The target is a DUF2007 domain-containing protein from Gammaproteobacteria.

Target sequence: MKPVYHPQNTIEAHLIRGMLAQQGIECVIQGEYLQGGLGELPMAGTLAVLVSENTFDSAREIIASYEQSLLA

Starting nanobody, numbered sequentially rather than by an antibody scheme: QVQLVEYGGGSVQAGGYLRLSCVASGSISSFFWLGWYRQAPGKERELVASIDDSGEPLYADSVKGRFTISRDNAKNTVYLQMNSLKPEDTAVYYCAALSLKDFPKLYWGQGTQVTVSS

All structures and binding changes here are computed predictions, and none has been measured.

## Trial 1: Position 50

Does S50M do anything to predicted binding?

Result: Not really, it is about neutral. In the binder's CDR2, Ser50 only grazes the target's Ile11, whereas the longer, nonpolar methionine rests against Ile11 and Leu15. The binder's Tyr37 also loses its hydrogen bond to target Tyr66, which may offset the added contact. The starting design remains the running best.

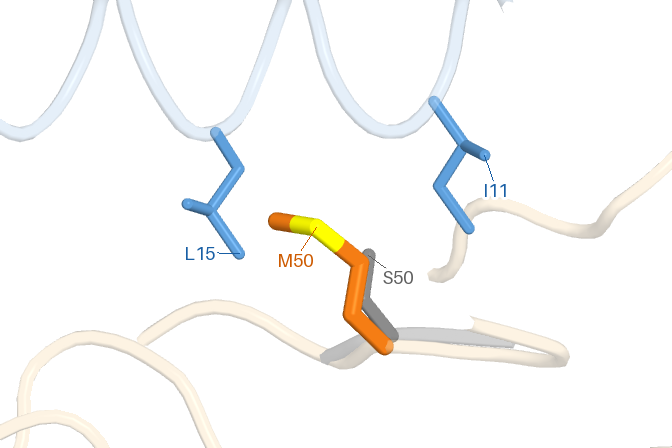
S50M beside target Ile11 and Leu15, with the old side chain gray, the new one orange and target residues blue. The close-ups each come from a single predicted structure, whose polar contacts are dashed; the discussion ignores those that don't recur across predictions.

## Trial 2: Position 50

Does S50L compromise predicted binding relative to the running best?

Result: No, it roughly matches it. Leucine also reaches target Ile11 and Leu15, and the binder's Leu106 gains contact with target Leu70. The added hydrophobic contact brings no clear benefit, so Ser50 stays.

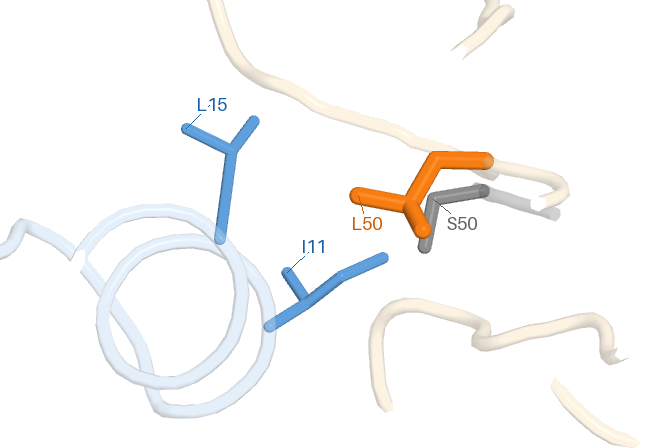
S50L with target Ile11 and Leu15.

## Trial 3: Positions 50 and 105

Do S50L and K105R together make the binder less effective in the model?

Result: No, it is about equally effective. Leu50 makes the same contacts as before. In CDR3, Lys105 skims target Ser65 and Ser69, while arginine keeps the positive charge and skims only Ser69. Neither mutation is kept.

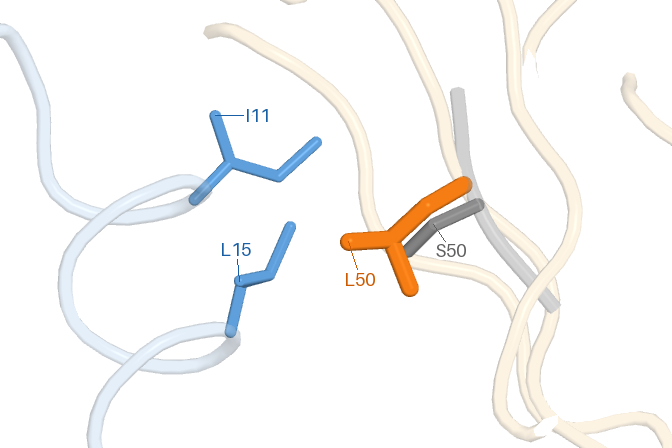
S50L with target Ile11 and Leu15.

## Trial 4: Position 106

Is L106F bad news for predicted binding?

Result: No, it is good news: predicted binding rises. In CDR3, Leu106 lies against target Tyr66 and Ser69, with a backbone hydrogen bond to Ser69. Phenylalanine gives up the Ser69 contacts but keeps Tyr66 and reaches Leu15 and Met19. The binder's Trp108 also shifts its hydrogen bond from the backbone of target Ser69 to the side chain.

The larger aromatic ring probably fills this hydrophobic patch better, bridging two helical stretches of the target. L106F joins the running best.

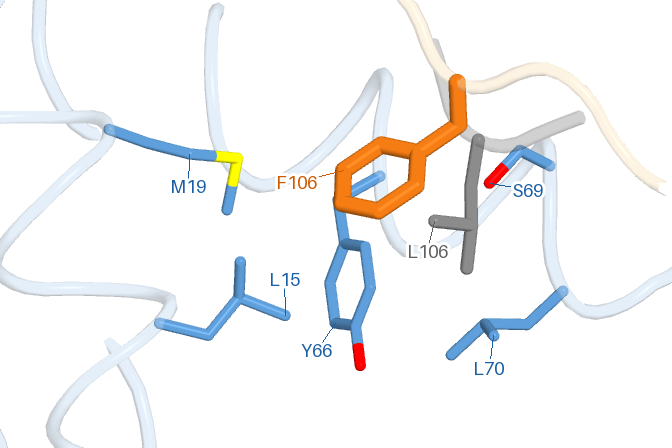
L106F with target Leu15, Met19, Tyr66, Ser69 and Leu70.

## Trial 5: Position 102

What does D102N do to predicted affinity?

Result: It leaves it essentially unchanged. Aspartate and asparagine at this CDR3 position both just brush target Gln23, so the negative charge appears to matter little. Asp102 stays.

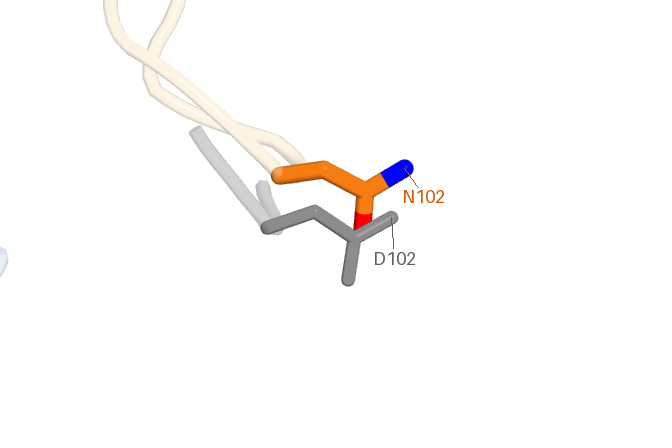
D102N, with no target residue close enough to be drawn.

## Trial 6: Position 103

Does F103Y have any effect on modelled binding?

Result: Not really. In CDR3, Phe103 lies against target Glu61, Ile62 and Ser65, while tyrosine, with its added hydroxyl, keeps only Ile62. The backbone of binder Leu100 gains a hydrogen bond to target Gln22, but binder Phe32 and Leu58 lose contact with target Gly18 and His14, respectively. These changes may cancel out, and Phe103 stays.

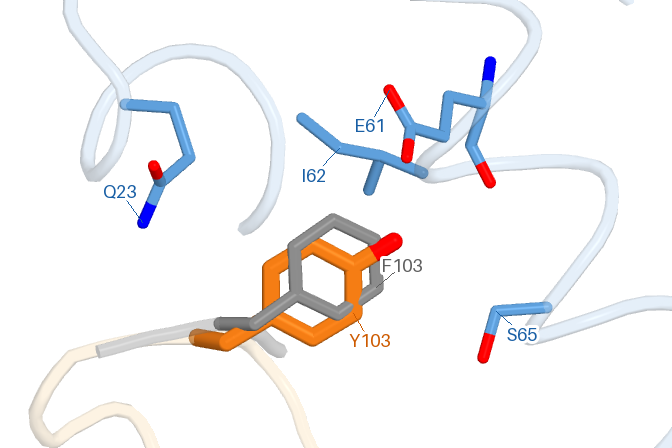
F103Y with target Gln23, Glu61, Ile62 and Ser65.

## Trial 7: Position 32

Is F32L expected to compromise binding?

Result: No, it comes out level with the running best. In CDR1, Phe32 covers target Gly18 and Gln22, whereas the smaller leucine hardly reaches Gln22. The ring's contacts seem to contribute little, but the mutation offers no gain and is dropped.

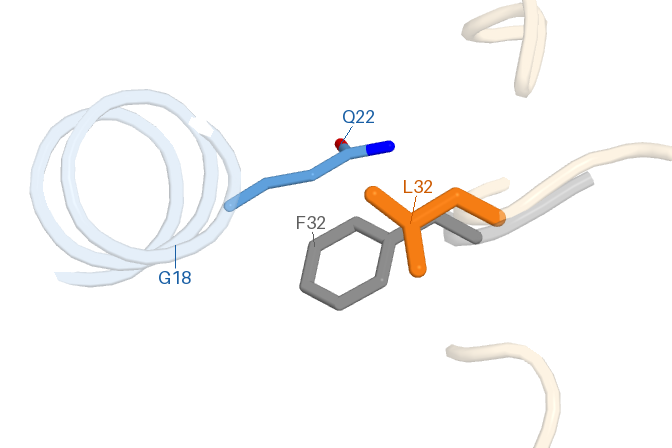
F32L with target Gly18 and Gln22.

## Trial 8: Position 32

Does F32Y render the binder less effective at its predicted binding?

Result: No, it is about as effective. Tyrosine loses phenylalanine's hold on target Gly18 and Gln22 and forms no consistent contact of its own, again suggesting that this position bears little load. Phe32 stays.

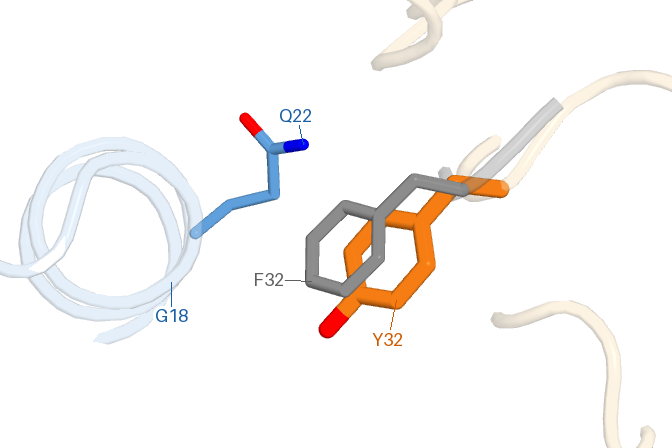
F32Y with target Gly18 and Gln22.

## Trial 9: Positions 58 and 59

Are L58D and Y59L together bad news for modelled binding?

Result: No, modelled binding improves. In CDR2, Leu58 sits against target Ile11 and His14. Aspartate keeps the Ile11 contact and forms a hydrogen bond with His14, a natural partner for a carboxylate. Binder position 59 only grazes Ile11, as either tyrosine or leucine.

Elsewhere, the backbone of binder Arg45 gains a hydrogen bond to target Gln8, and binder Phe32 leaves target Gly18. The new hydrogen bonds may help, but neither mutation can be credited alone. Both join L106F in the running best.

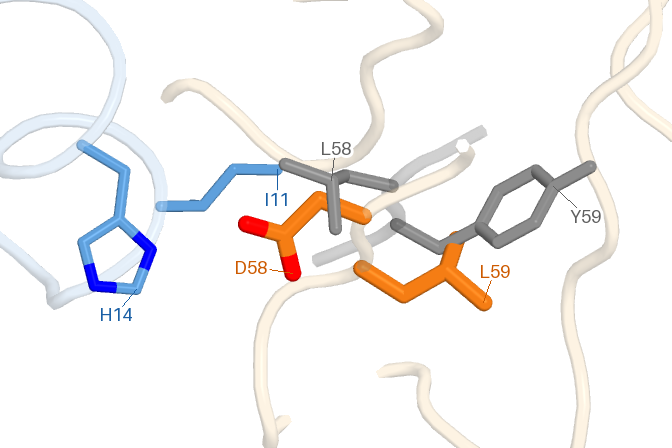
L58D and Y59L with target Ile11 and His14.

## Trial 10: Position 102

What does D102N do to the computed affinity of the updated running best?

Result: It makes little difference. Binder Asp102 has only fleeting contact with target Gln23, and asparagine has no lasting contact at all. The position still looks peripheral, and Asp102 stays.

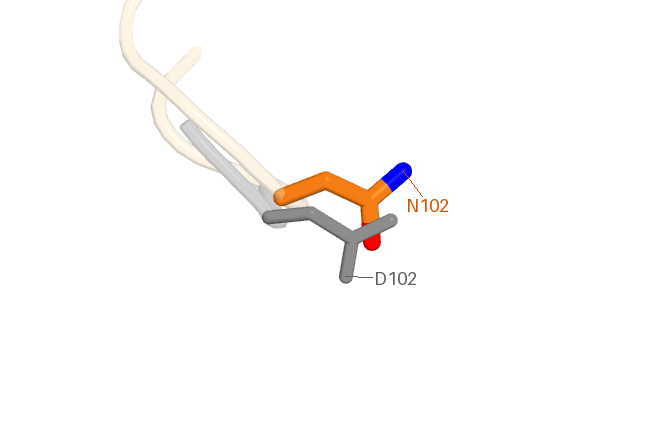
D102N, with no target residue near enough to be shown.

## Trial 11: Position 100

Does L100V do anything to predicted binding?

Result: Yes, it strengthens it. Leucine and valine at this CDR3 position both rest against target Gln22, and binder Phe32 regains its contact with target Gly18. The shorter, branched valine may let the neighboring loops settle more snugly, though the contacts alone do not establish this. L100V joins the running best.

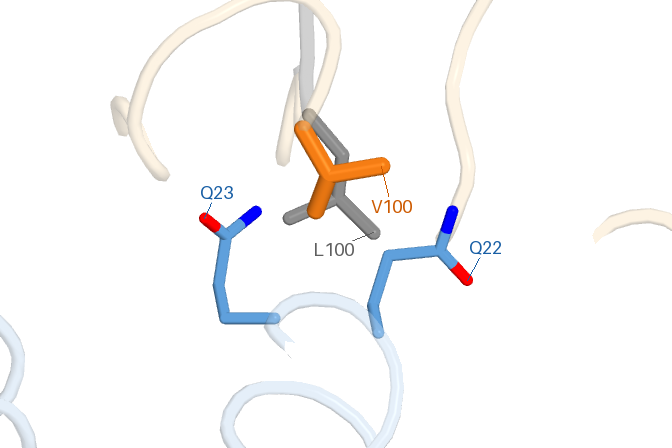
L100V with target Gln22 and Gln23.

## Trial 12: Positions 50 and 100

Do S50I and V100Q compromise predicted binding relative to the running best?

Result: Yes, severely. Ile50, like serine, only brushes target Ile11, and the longer, polar Gln100 loses most of valine's contact with target Gln22. Binder Phe103 shifts away from target Glu61 toward Met19, Gln22 and Gln23. Binder Phe32 leaves target Gly18, and the hydrogen bond from binder Arg45 to target Gln8 disappears. Either mutation could be responsible, and both are dropped.

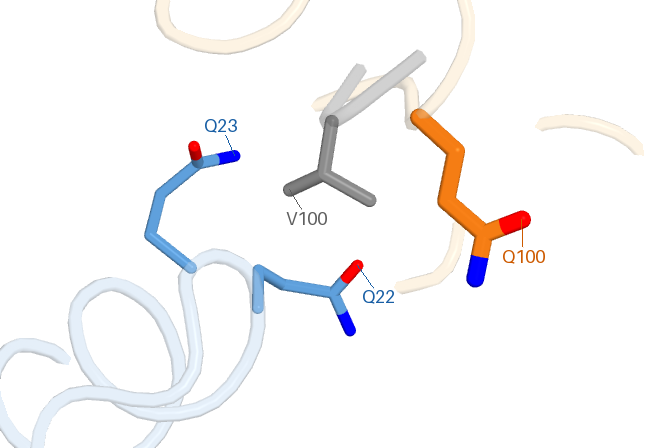
V100Q with target Gln22 and Gln23.

## Trial 13: Positions 58 and 106

Do D58N and F106R leave the binder less effective in the model?

Result: Yes, far less effective. No reliable bound arrangement emerges, so the new contacts cannot be read. Asn58 removes the charge beside target His14, while Arg106 puts a charge where phenylalanine meets target Leu15, Met19 and Tyr66. A charge on that hydrophobic patch is a plausible cause, but the two effects cannot be separated. Neither mutation is kept.

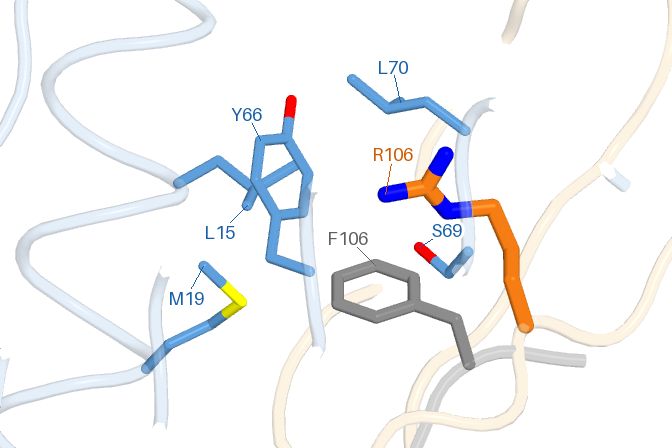
F106R with target Leu15, Met19, Tyr66, Ser69 and Leu70.

## Trial 14: Positions 32 and 50

Is combining F32Y with S50E bad news for predicted binding?

Result: Yes, predicted binding suffers. Tyr32 keeps target Gln22 but loses Gly18. Glu50 brushes target Ile11, His14 and Leu15 without settling against any of them. Two hydrogen bonds vanish: binder Arg45 to target Gln8, and binder Asp58 to target His14.

F32Y was neutral earlier, so suspicion falls on a carboxylate placed near hydrophobic residues, although that earlier test used a different running best. Both mutations are dropped.

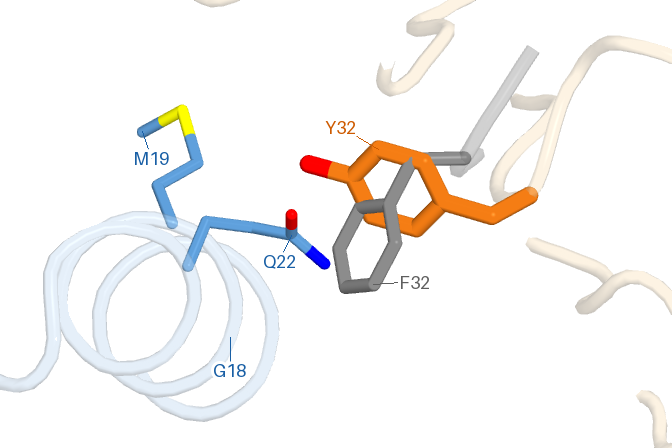
F32Y with target Gly18, Met19 and Gln22.

## Trial 15: Position 58

What does the reversion D58L do to predicted affinity?

Result: It leaves it about the same. Leucine keeps target Ile11 and replaces the hydrogen bond to His14 with nonpolar contact. Binder Phe103 moves from target Glu61 toward Met19, Gln22 and Gln23, while binder Phe32 and Val100 lose target Gly18 and Gln22, respectively.

The His14 hydrogen bond therefore looks dispensable, and the gain in trial 9 cannot simply be assigned to it. Asp58 stays.

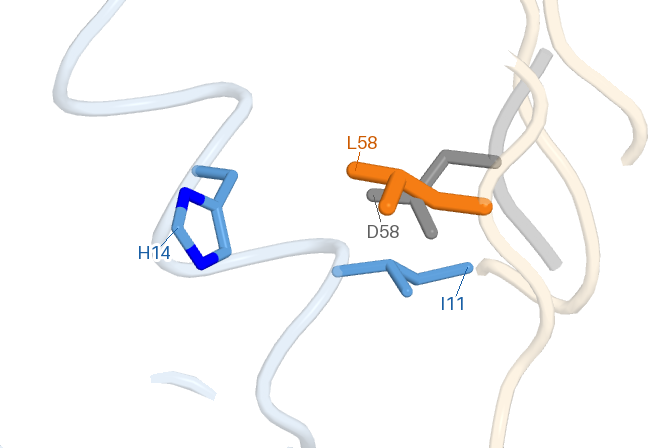
D58L with target Ile11 and His14.

## Trial 16: Position 50

Does S50L do anything to predicted binding in the present running best?

Result: Yes, it weakens it sharply. Leucine again reaches target Ile11 and Leu15, which serine scarcely does, but the backbone hydrogen bond from binder Arg45 to target Gln8 is lost.

The same mutation was neutral in the starting design. Perhaps the mutations adopted since then leave less room here, as Phe106 now also contacts target Leu15, though the contacts do not fully explain so large a drop. Ser50 stays.

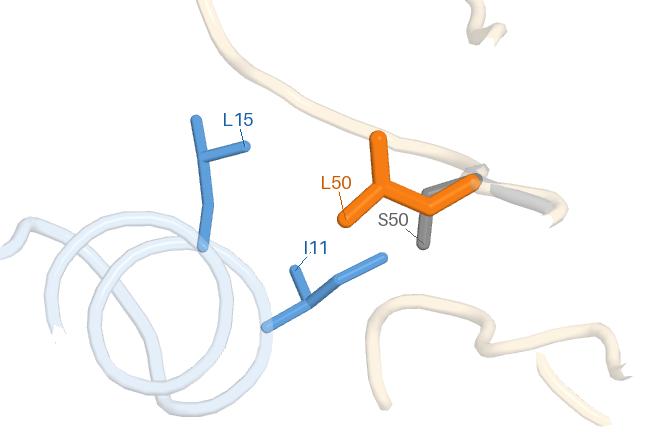
S50L with target Ile11 and Leu15.

## Trial 17: Position 106

Does F106S compromise modelled binding?

Result: Yes, heavily, and the model can no longer place the binder with confidence. A small, polar serine is unlikely to cover target Leu15, Met19 and Tyr66 as the ring does. This single mutation supports the idea that binder Phe106 is a hydrophobic anchor, and it is retained.

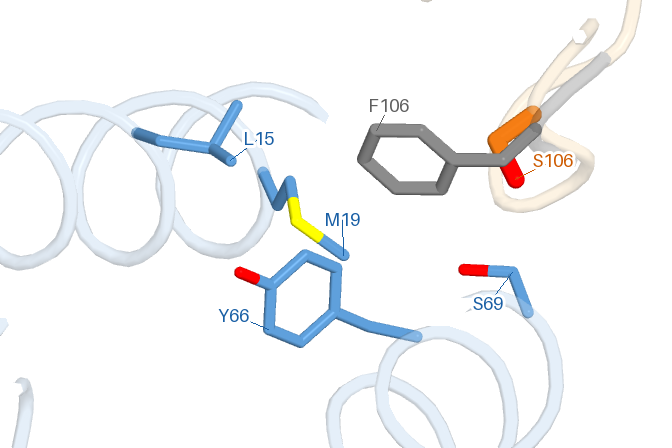
F106S with target Leu15, Met19, Tyr66 and Ser69.

## Trial 18: Position 58

Does D58F make the binder less effective in the prediction?

Result: Yes, much less effective, with no trustworthy complex to inspect. Aspartate and leucine both fit beside target Ile11 and His14, so the likely problem is the ring's bulk and rigidity rather than the loss of charge. Asp58 stays.

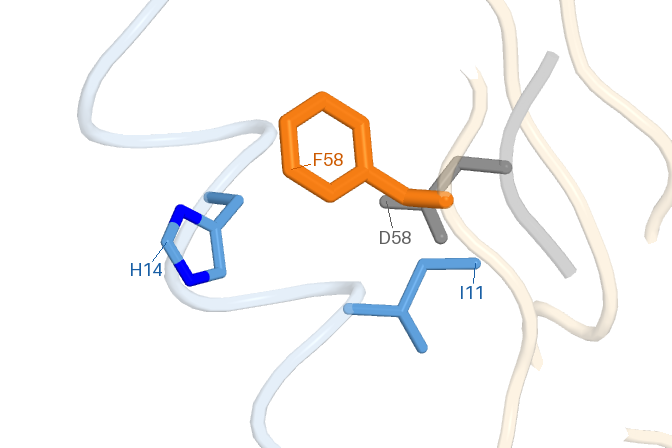
D58F with target Ile11 and His14.

## What this target wants

The best design overall comes from trial 11 and carries L58D, Y59L, L100V and L106F. It is predicted to bind far better than the start, with a confidently modelled interface.

Final sequence: QVQLVEYGGGSVQAGGYLRLSCVASGSISSFFWLGWYRQAPGKERELVASIDDSGEPDLADSVKGRFTISRDNAKNTVYLQMNSLKPEDTAVYYCAALSVKDFPKFYWGQGTQVTVSS

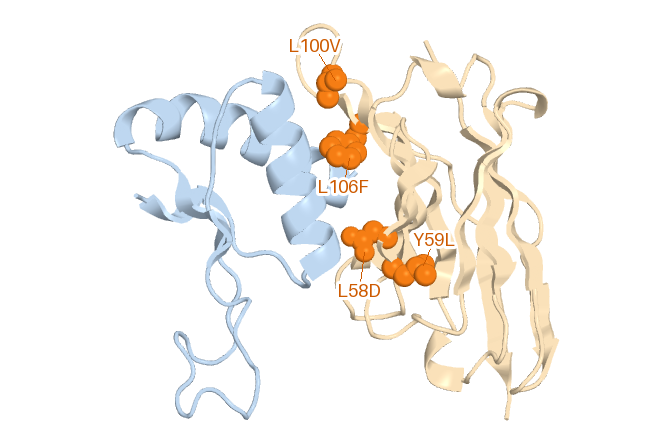
The final complex, with the target pale blue, the binder pale orange and side chains that differ from the start as orange spheres.

The predictions favor hydrophobic coverage of the target's helices, above all an aromatic ring at binder position 106 against target Leu15, Met19 and Tyr66. Around it, binder Trp33 meets target Leu15, Leu98 meets Met19, and Phe103 and Pro104 meet Ile62. The binder's framework contributes too: Leu47 lies against target Ile11, Tyr37 and Trp108 contact Leu70, Tyr37 hydrogen-bonds to Tyr66, and Glu44 and Arg45 hydrogen-bond to Gln8. Of these supporting residues, only Phe103 is tested by mutation.

The favored binder also has a compact valine at 100 beside target Gln22, a small serine at 50, and a medium-sized aspartate or leucine at 58, with leucine at 59. Positions 32, 102, 103 and 105 tolerate the conservative changes tried, without a gain.

The predictions argue against serine at 106, phenylalanine at 58 and, once the other mutations are in place, leucine at 50. Arginine at 106, asparagine at 58, glutamine at 100 and isoleucine or glutamate at 50 are also suspect, though each appears only in a pair.